The surface covered by this nanobody lay on a carboxypeptidase-like regulatory domain-containing protein from Psychroserpens sp. It was built from short strands and their adjoining loops, with aromatic and aliphatic side chains set among small polar residues, glycines and a few acidic groups. All structures and binding effects described here were computed estimates, which only experiments could confirm.

The target sequence: MNLDAQNTASKSANNVQESLLKGIVADENGPLLGVNILLKGTTTGTFTDEKGAFTFPKALKQGDVLVFSFVGYDTKEIKLVGNLTMLKVEMTSDLNEILGTVDTNTPYKSKRSKRRN

The starting nanobody: EVQLVESGGGLVQAGGSLRLSCAASGFTSSILNTYWYRQAPGKEREWVAAINRFGITHYADSVKGRFTISRDNSKNTVYLQMNSLKPEDTAVYYCNVIALDRSGRFRSYWGQGTQVTVSS

Folding the sequences together gives this model.
Amino acid sequence: MNLDAQNTASKSANNVQESLLKGIVADENGPLLGVNILLKGTTTGTFTDEKGAFTFPKALKQGDVLVFSFVGYDTKEIKLVGNLTMLKVEMTSDLNEILGTVDTNTPYKSKRSKRRN
Amino acid sequence: EVQLVESGGGLVQAGGSLRLSCAASGFTSSILNTYWYRQAPGKEREWVAAINRFGITHYADSVKGRFTISRDNSKNTVYLQMNSLKPEDTAVYYCNVIALDRSGRFRSYWGQGTQVTVSS
């Protein structure tokens, strides 16, 4: 029936994982709803849910760059290395002296850091 | 000038349906995210549904399977189809849009809200 094809060539790009990358995006106050995640150089992306969680809609490989964008926060680029199963991302506000409201989450309880690096 | 206008609210019997619209105008660049929030009397505003520029959607647990968010890019309008309405869905519904402003920074824009009342 289905033959074990001689597609045993080890250089084949079978390092693409079957499972899609999952992740959590948060700041010091907790998970962030609505963080956009783009595969750099493409139009493929997703965004986080109310728990800060995402599943990227396309298989990713080592070396791919994900761009994280959120209102009131510095854009963050992460180059994927190692295993591509789970990613935790901490976003940093780009507002230093000007107060901006970025509360797009339902109520969350998180400890506020006493010090900003 | 940027404007968001919600419409489609009203009084409906439990089990009924309504479709809310959020019409956006005056935006010079792509809208990144659109949200629906609601606020019932005496309660905090709560998130209901979201759609992003890629068409990915998320829903609060309390509305999954009953509400559907969608977008018509030709009309720059986002809809909330609300089916199987319950009295606890009674609230003012607000549209919230994240988009780039003229200086290239993301900003949050809010509509004025539309009242939804579900009678038992």

Residues are numbered sequentially along each chain, not by an antibody scheme. All mutations were in the binder, and each round began from the working design, the best one found up to then.

The first round combined L32P in CDR1 with N52L in CDR2. L32 had rested against target N36, while N52 had hydrogen-bonded to N36 and touched target F47. The variant was predicted to be a far weaker binder than the starting design, and no reliable complex emerged. Leucine cannot make the asparagine's hydrogen bond and proline restricts the backbone, so either could have been responsible.

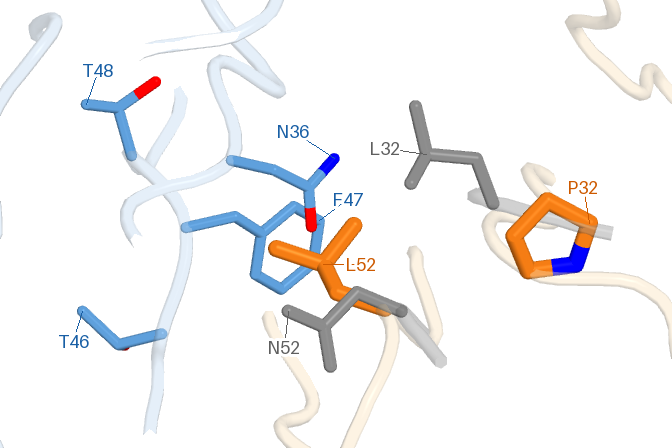
N52L and L32P laid onto the earlier pose near target N36 and F47, with old side chains gray, new ones orange and target residues blue. Throughout, dashed lines are the polar contacts of just the one model drawn; the text counts only contacts that most of the models share.

H58M replaced a CDR2 histidine that hydrogen-bonded to the backbone of target F47 and lay against F47 and D49. Against the target, the modelled variant performed far worse than the working design. Methionine touched F47, T48 and D49, and binder Y35 gained a hydrogen bond and packing at target G34. The bond to F47 was gone, however, and the added contacts apparently could not replace it.

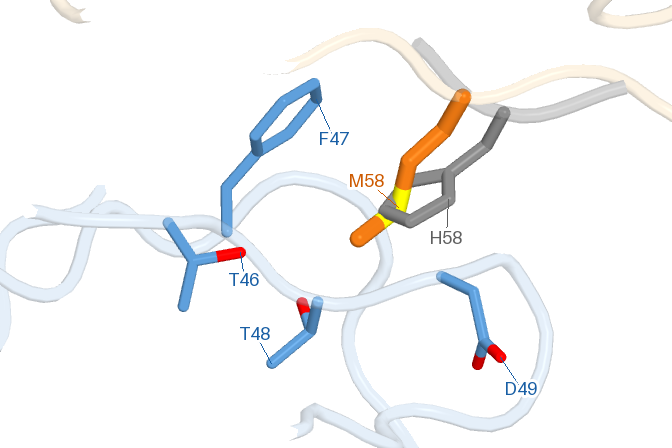
H58M beside target F47, T48 and D49.

The next round brought L32N, A50E, N52F and I56S together. L32 and N52 had met target N36, and A50, N52 and I56 had gathered around target F47, with I56 also reaching T46. With these installed, the binder was expected to be greatly inferior and had no dependable pose. A charge beside the F47 ring, a lost hydrogen bond and reduced nonpolar packing were all plausible causes.

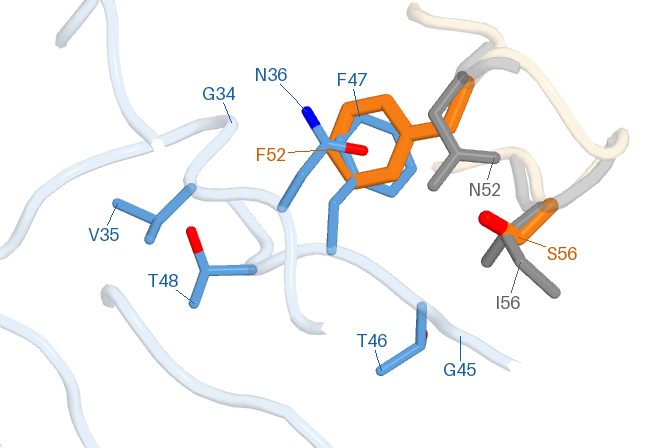
N52F and I56S laid onto the earlier pose near target N36, T46 and F47.

Y35K changed the CDR1 tyrosine that leaned on target L33. This variant was predicted to bind much more weakly than the working design, and its placement was uncertain. A flexible, charged lysine was probably a poor partner for a leucine that had been covered by an aromatic ring.

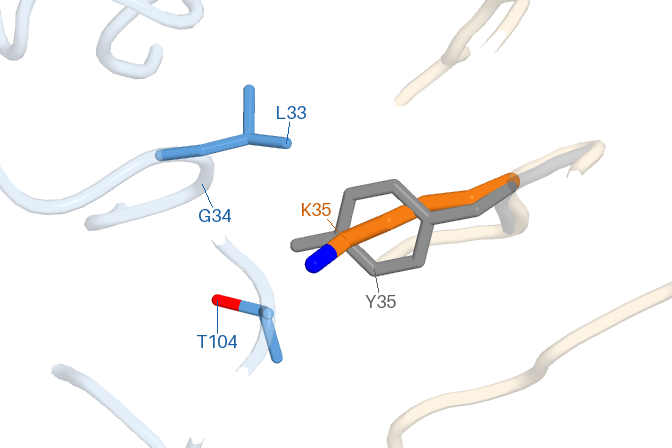
Y35K laid onto the earlier pose beside target L33 and G34.

A50Y and F106W enlarged the alanine against target F47 and the CDR3 phenylalanine against target S69 and V71. In the calculations, the pair performed far worse than the working design and gave no trustworthy complex. Crowding seemed likely, though it could not be assigned to either site.

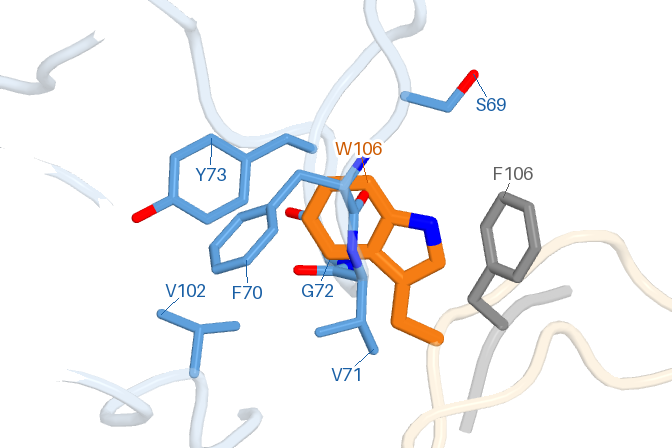
F106W laid onto the earlier pose near target S69, F70 and V71.

Y35I and I98V altered the residues touching target L33 and V71, respectively. With both in place, the binder was predicted to be about equivalent, and the working design was retained. Each new side chain kept its predecessor's partner, suggesting that smaller hydrophobic groups could serve here provided they still reached the target.

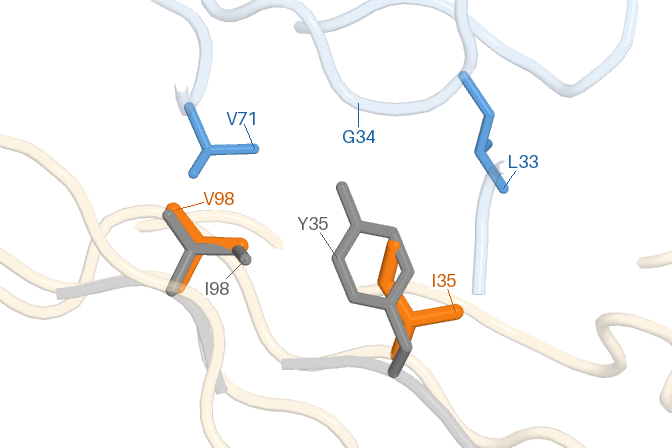
Y35I and I98V with target L33, G34 and V71.

Another round combined N52G, F54R, I56L and F106L. N52 had engaged target N36 and F47, F54 had covered L38, T43 and G45, I56 had met T46 and F47, and F106 had touched S69 and V71. The variant was computed to be a far weaker binder, with no credible pose. Removing the N52 amide or putting a charge in place of the F54 ring might have done harm, but the effects were inseparable.

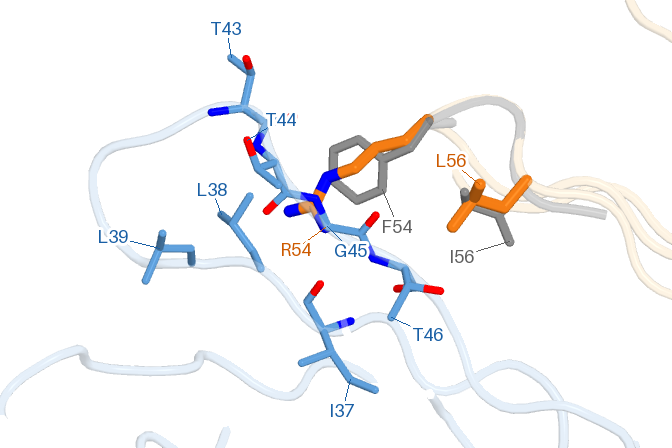
F54R and I56L laid onto the earlier pose near target L38, T43, G45 and T46.

I56V shortened the CDR2 isoleucine lying against target T46 and F47. The variant was predicted to perform better and became the working design. Valine kept both partners, so the contacts did not explain the gain. Perhaps the same branched shape fitted more easily with one carbon fewer.

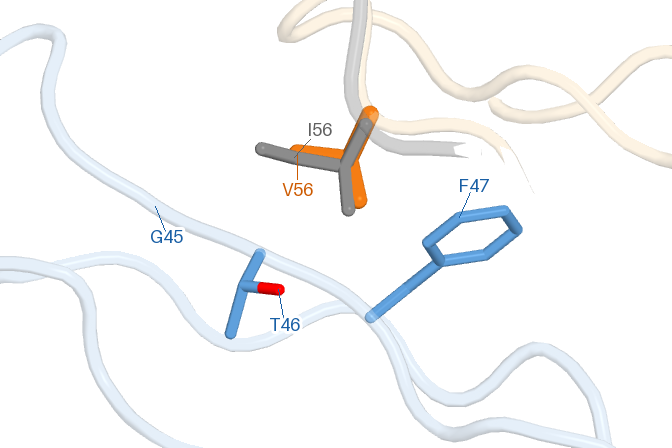
I56V against target T46 and F47.

F54L and F106L exchanged two rings for leucines. F54 by then covered target L38, T43, G45 and T46, while F106 lay on S69 and V71. With these mutations, the binder was expected to be superior, and both were carried forward. L54 touched only G45, and L106 met F70 and V71. Binder H58 picked up target T48, while binder L32 drew away from N36. Since position 54 lost packing, a better fit at 106 was a reasonable guess, though neither mutation was tested alone.

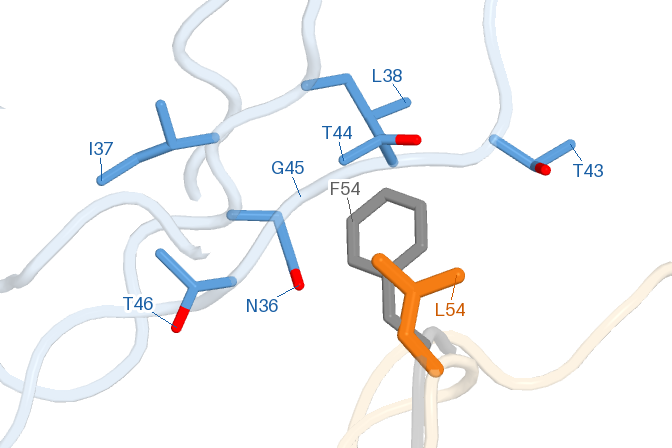
F54L near target L38, T43, G45 and T46.

N52L was then paired with S108N, changing the asparagine bonded to target N36 and a CDR3 serine that only grazed target V71. The variant was predicted to be a much weaker binder than the working design and could not be placed reliably. Given how little S108 touched, loss of the N52 hydrogen bond was the likelier cause.

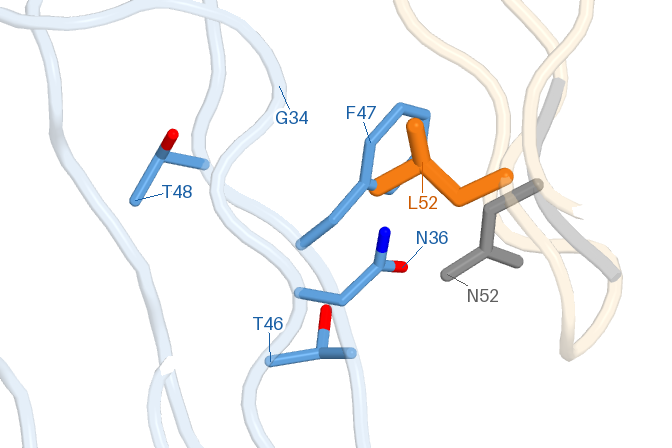
N52L laid onto the earlier pose near target N36, T46 and F47.

Y35V returned to the tyrosine resting on target L33. Against the target, this variant performed far worse in the model than the working design. Valine made no lasting contact, and a new touch between binder L54 and target T43 did not compensate. Isoleucine had still reached L33, so valine was probably just too short.

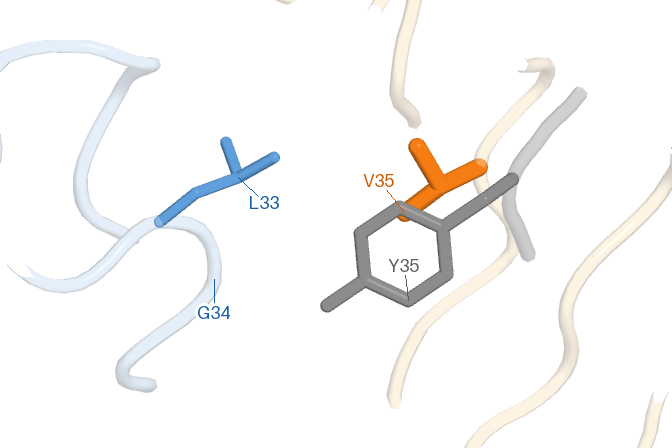
Y35V near target L33 and G34.

Y35N and L106Y changed the side chains on target L33 and on target F70 and V71. With the pair installed, the binder was predicted to be far inferior, and its pose shifted. N35 had no stable partner, and Y106 lay against target T75 and E77 instead. Binder N33 lost target F47 and binder H58 lost T48, although L54 gained T43. Both hydrophobic patches had lost their original cover, and either loss could have mattered.

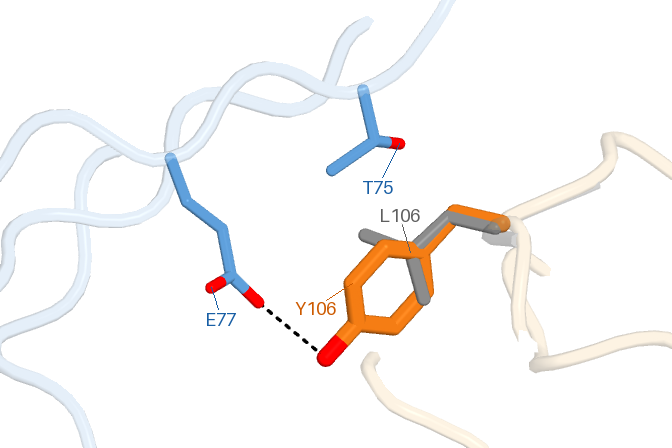
L106Y with target T75 and E77, the old binder laid onto the new pose.

The following round combined L32Y, Y35F, R53L and L54F. L32 had only brushed target N36, Y35 had rested on L33, R53 had lacked a consistent partner, and L54 had touched G45. The variant was computed to be a stronger binder and became the working design.

Y32 skimmed target N36 and S69, F35 covered L33 and G34, L53 reached N36, and the restored F54 spread across L38 and T43 through T46. Binder N52 added a hydrogen bond to the T46 backbone, while binder N33 and H58 lost their packing on F47 and T48, respectively. Broader nonpolar coverage and the extra bond may have produced the gain, but no single mutation could be credited.

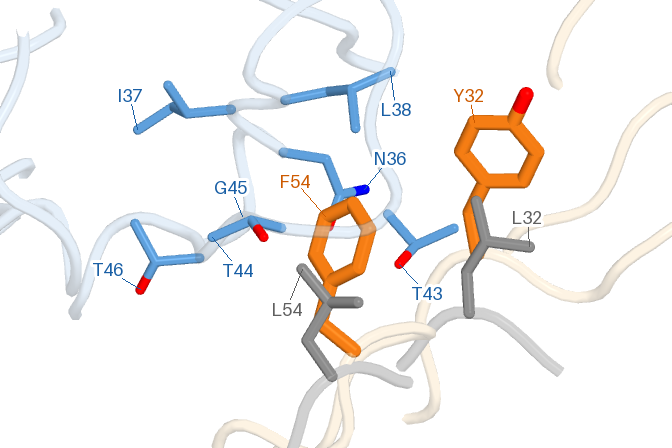
L54F and L32Y with target N36, L38 and T43 through T46.

N52K replaced the asparagine that now hydrogen-bonded to both target N36 and the T46 backbone while touching F47. The variant was predicted to perform far worse than the working design, and no convincing pose was found. Lysine can donate hydrogen bonds, but its length and charge probably did not suit a site fitted to a short, neutral amide.

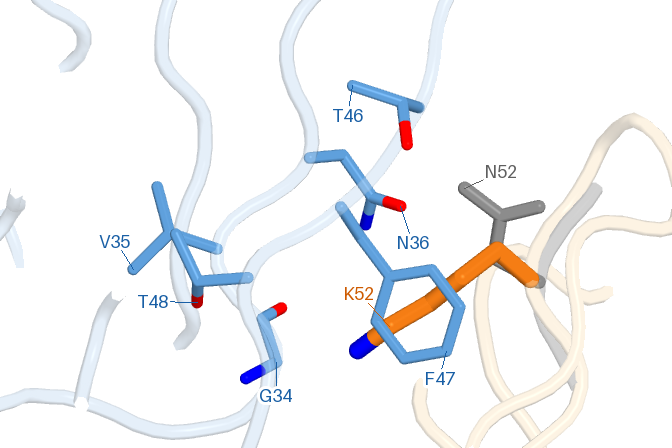
N52K laid onto the earlier pose near target N36, T46 and F47.

A50N and V56A altered two residues against target F47, the valine also touching T46. With these installed, the binder was expected to be much inferior, and its position was unresolved. Asparagine added polar bulk beside the ring while alanine removed nonpolar surface, and either might have spoiled the fit.

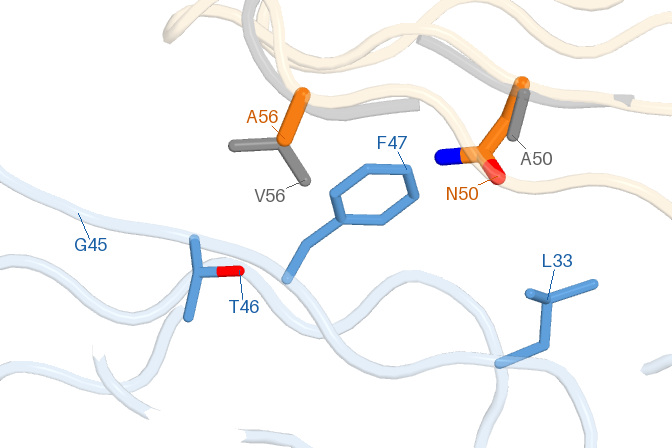
V56A and A50N laid onto the earlier pose near target T46 and F47.

F54S removed the ring lying across target L38 and T43 through T46. This variant was predicted to be a weaker binder than the working design. In a shifted pose, serine touched G45 and hydrogen-bonded to the backbone of T43 and G45. Binder L53 gained L38 and T43, and Y32 settled on N36, but binder N33 lost its bond to the target G34 backbone. The new polar contacts apparently did not repay the lost coverage and the displacement.

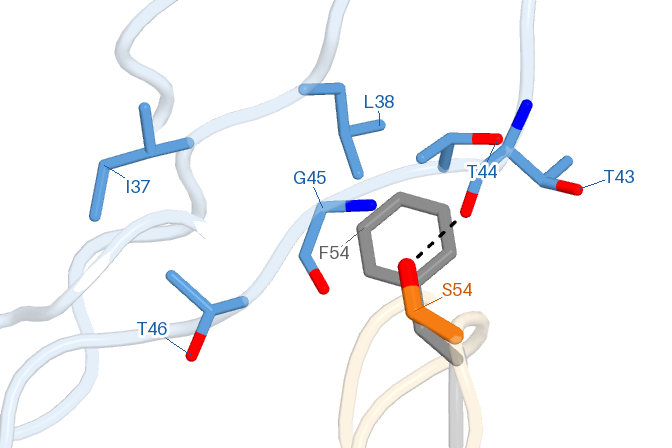
F54S near target L38, T43 and G45.

F35S and N52F changed the ring on target L33 and G34 and the amide bonded to target N36 and T46. The modelled variant performed far worse than the working design and lacked a reliable pose. Each mutation resembled a change that had been costly alone, shortening position 35 or removing the amide at 52, so both probably contributed.

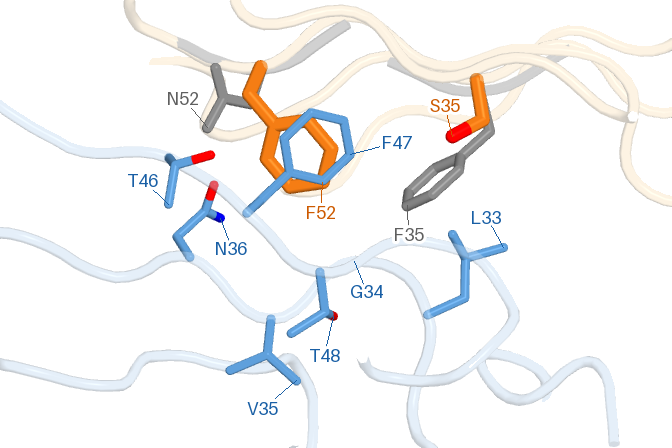
N52F and F35S laid onto the earlier pose near target L33, G34, N36 and T46.

Y32L reverted the tyrosine that lightly touched target N36 and S69. With leucine back, the binder was predicted to be roughly equivalent, and Y32 was kept. Leucine only grazed N36, which suggested that this position was peripheral and that L32Y had added little to the earlier gain.

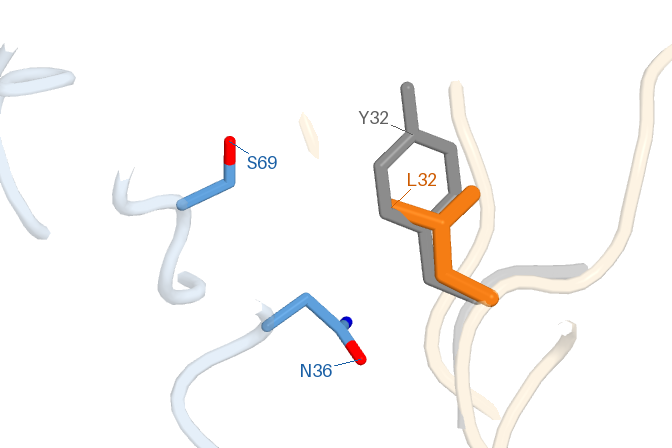
Y32L near target N36 and S69.

A50I and L53F enlarged the residues against target F47 and N36, respectively. The variant was computed to be a far weaker binder than the working design, with no dependable complex. Every variant that enlarged A50 had fared badly, which pointed to crowding at F47, but each had carried other mutations and F53 could also have been at fault.

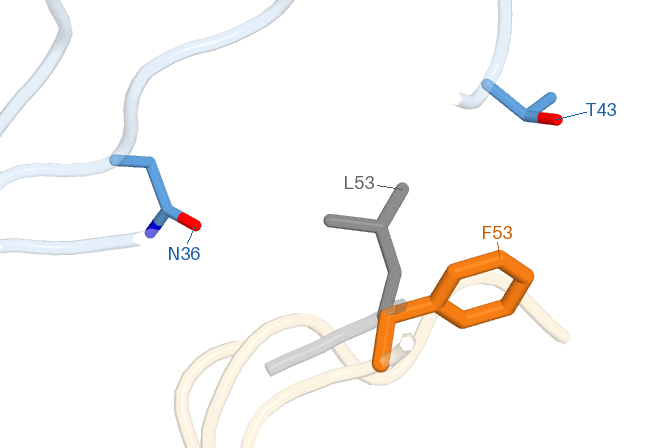
L53F laid onto the earlier pose near target N36 and T43.

The best design overall was the one reached through L32Y, Y35F, R53L and L54F, which also retained I56V and F106L. It was predicted to bind far better than the starting nanobody, with a confidently modelled interface.

Its sequence: EVQLVESGGGLVQAGGSLRLSCAASGFTSSIYNTFWYRQAPGKEREWVAAINLFGVTHYADSVKGRFTISRDNSKNTVYLQMNSLKPEDTAVYYCNVIALDRSGRLRSYWGQGTQVTVSS

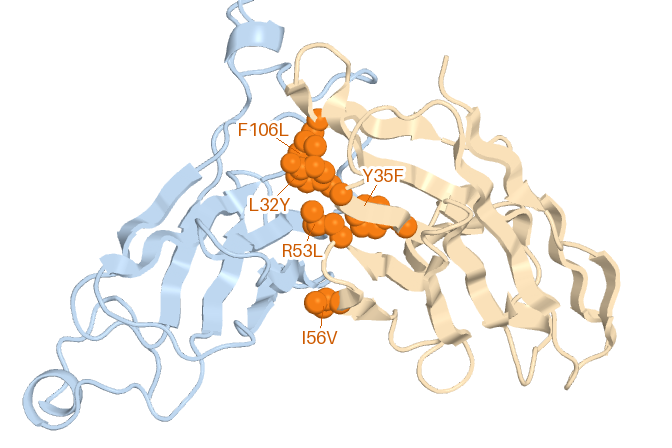
The whole final complex, with the target pale blue, the binder pale orange and side chains that differ from the start as orange spheres.

The predictions favored a polar core in the binder, ringed by closely fitted hydrophobic groups. N52 bonded to target N36 and the T46 backbone, H58 to the F47 backbone, and N33 to N36 and the G34 backbone. Around target F47, the preferred residues were small and nonpolar, with alanine at binder position 50 and valine at 56. Position 35 needed a hydrophobic side chain long enough to reach target L33. At 54, phenylalanine covered the patch from target L38 to T46 and outdid serine, although leucine had also served in an improved design.

Binder L53 on target N36, and I98 and L106 around target V71, completed the favored packing, while position 32 accepted leucine or tyrosine. Binder W47 lay on target L33 and E50, and binder R105 formed salt bridges with target D94 and E97, but neither was varied. The models argued against replacing N52 or H58, against short or charged residues at 35 and, less certainly, against added bulk at 50 or rings larger than phenylalanine at 106.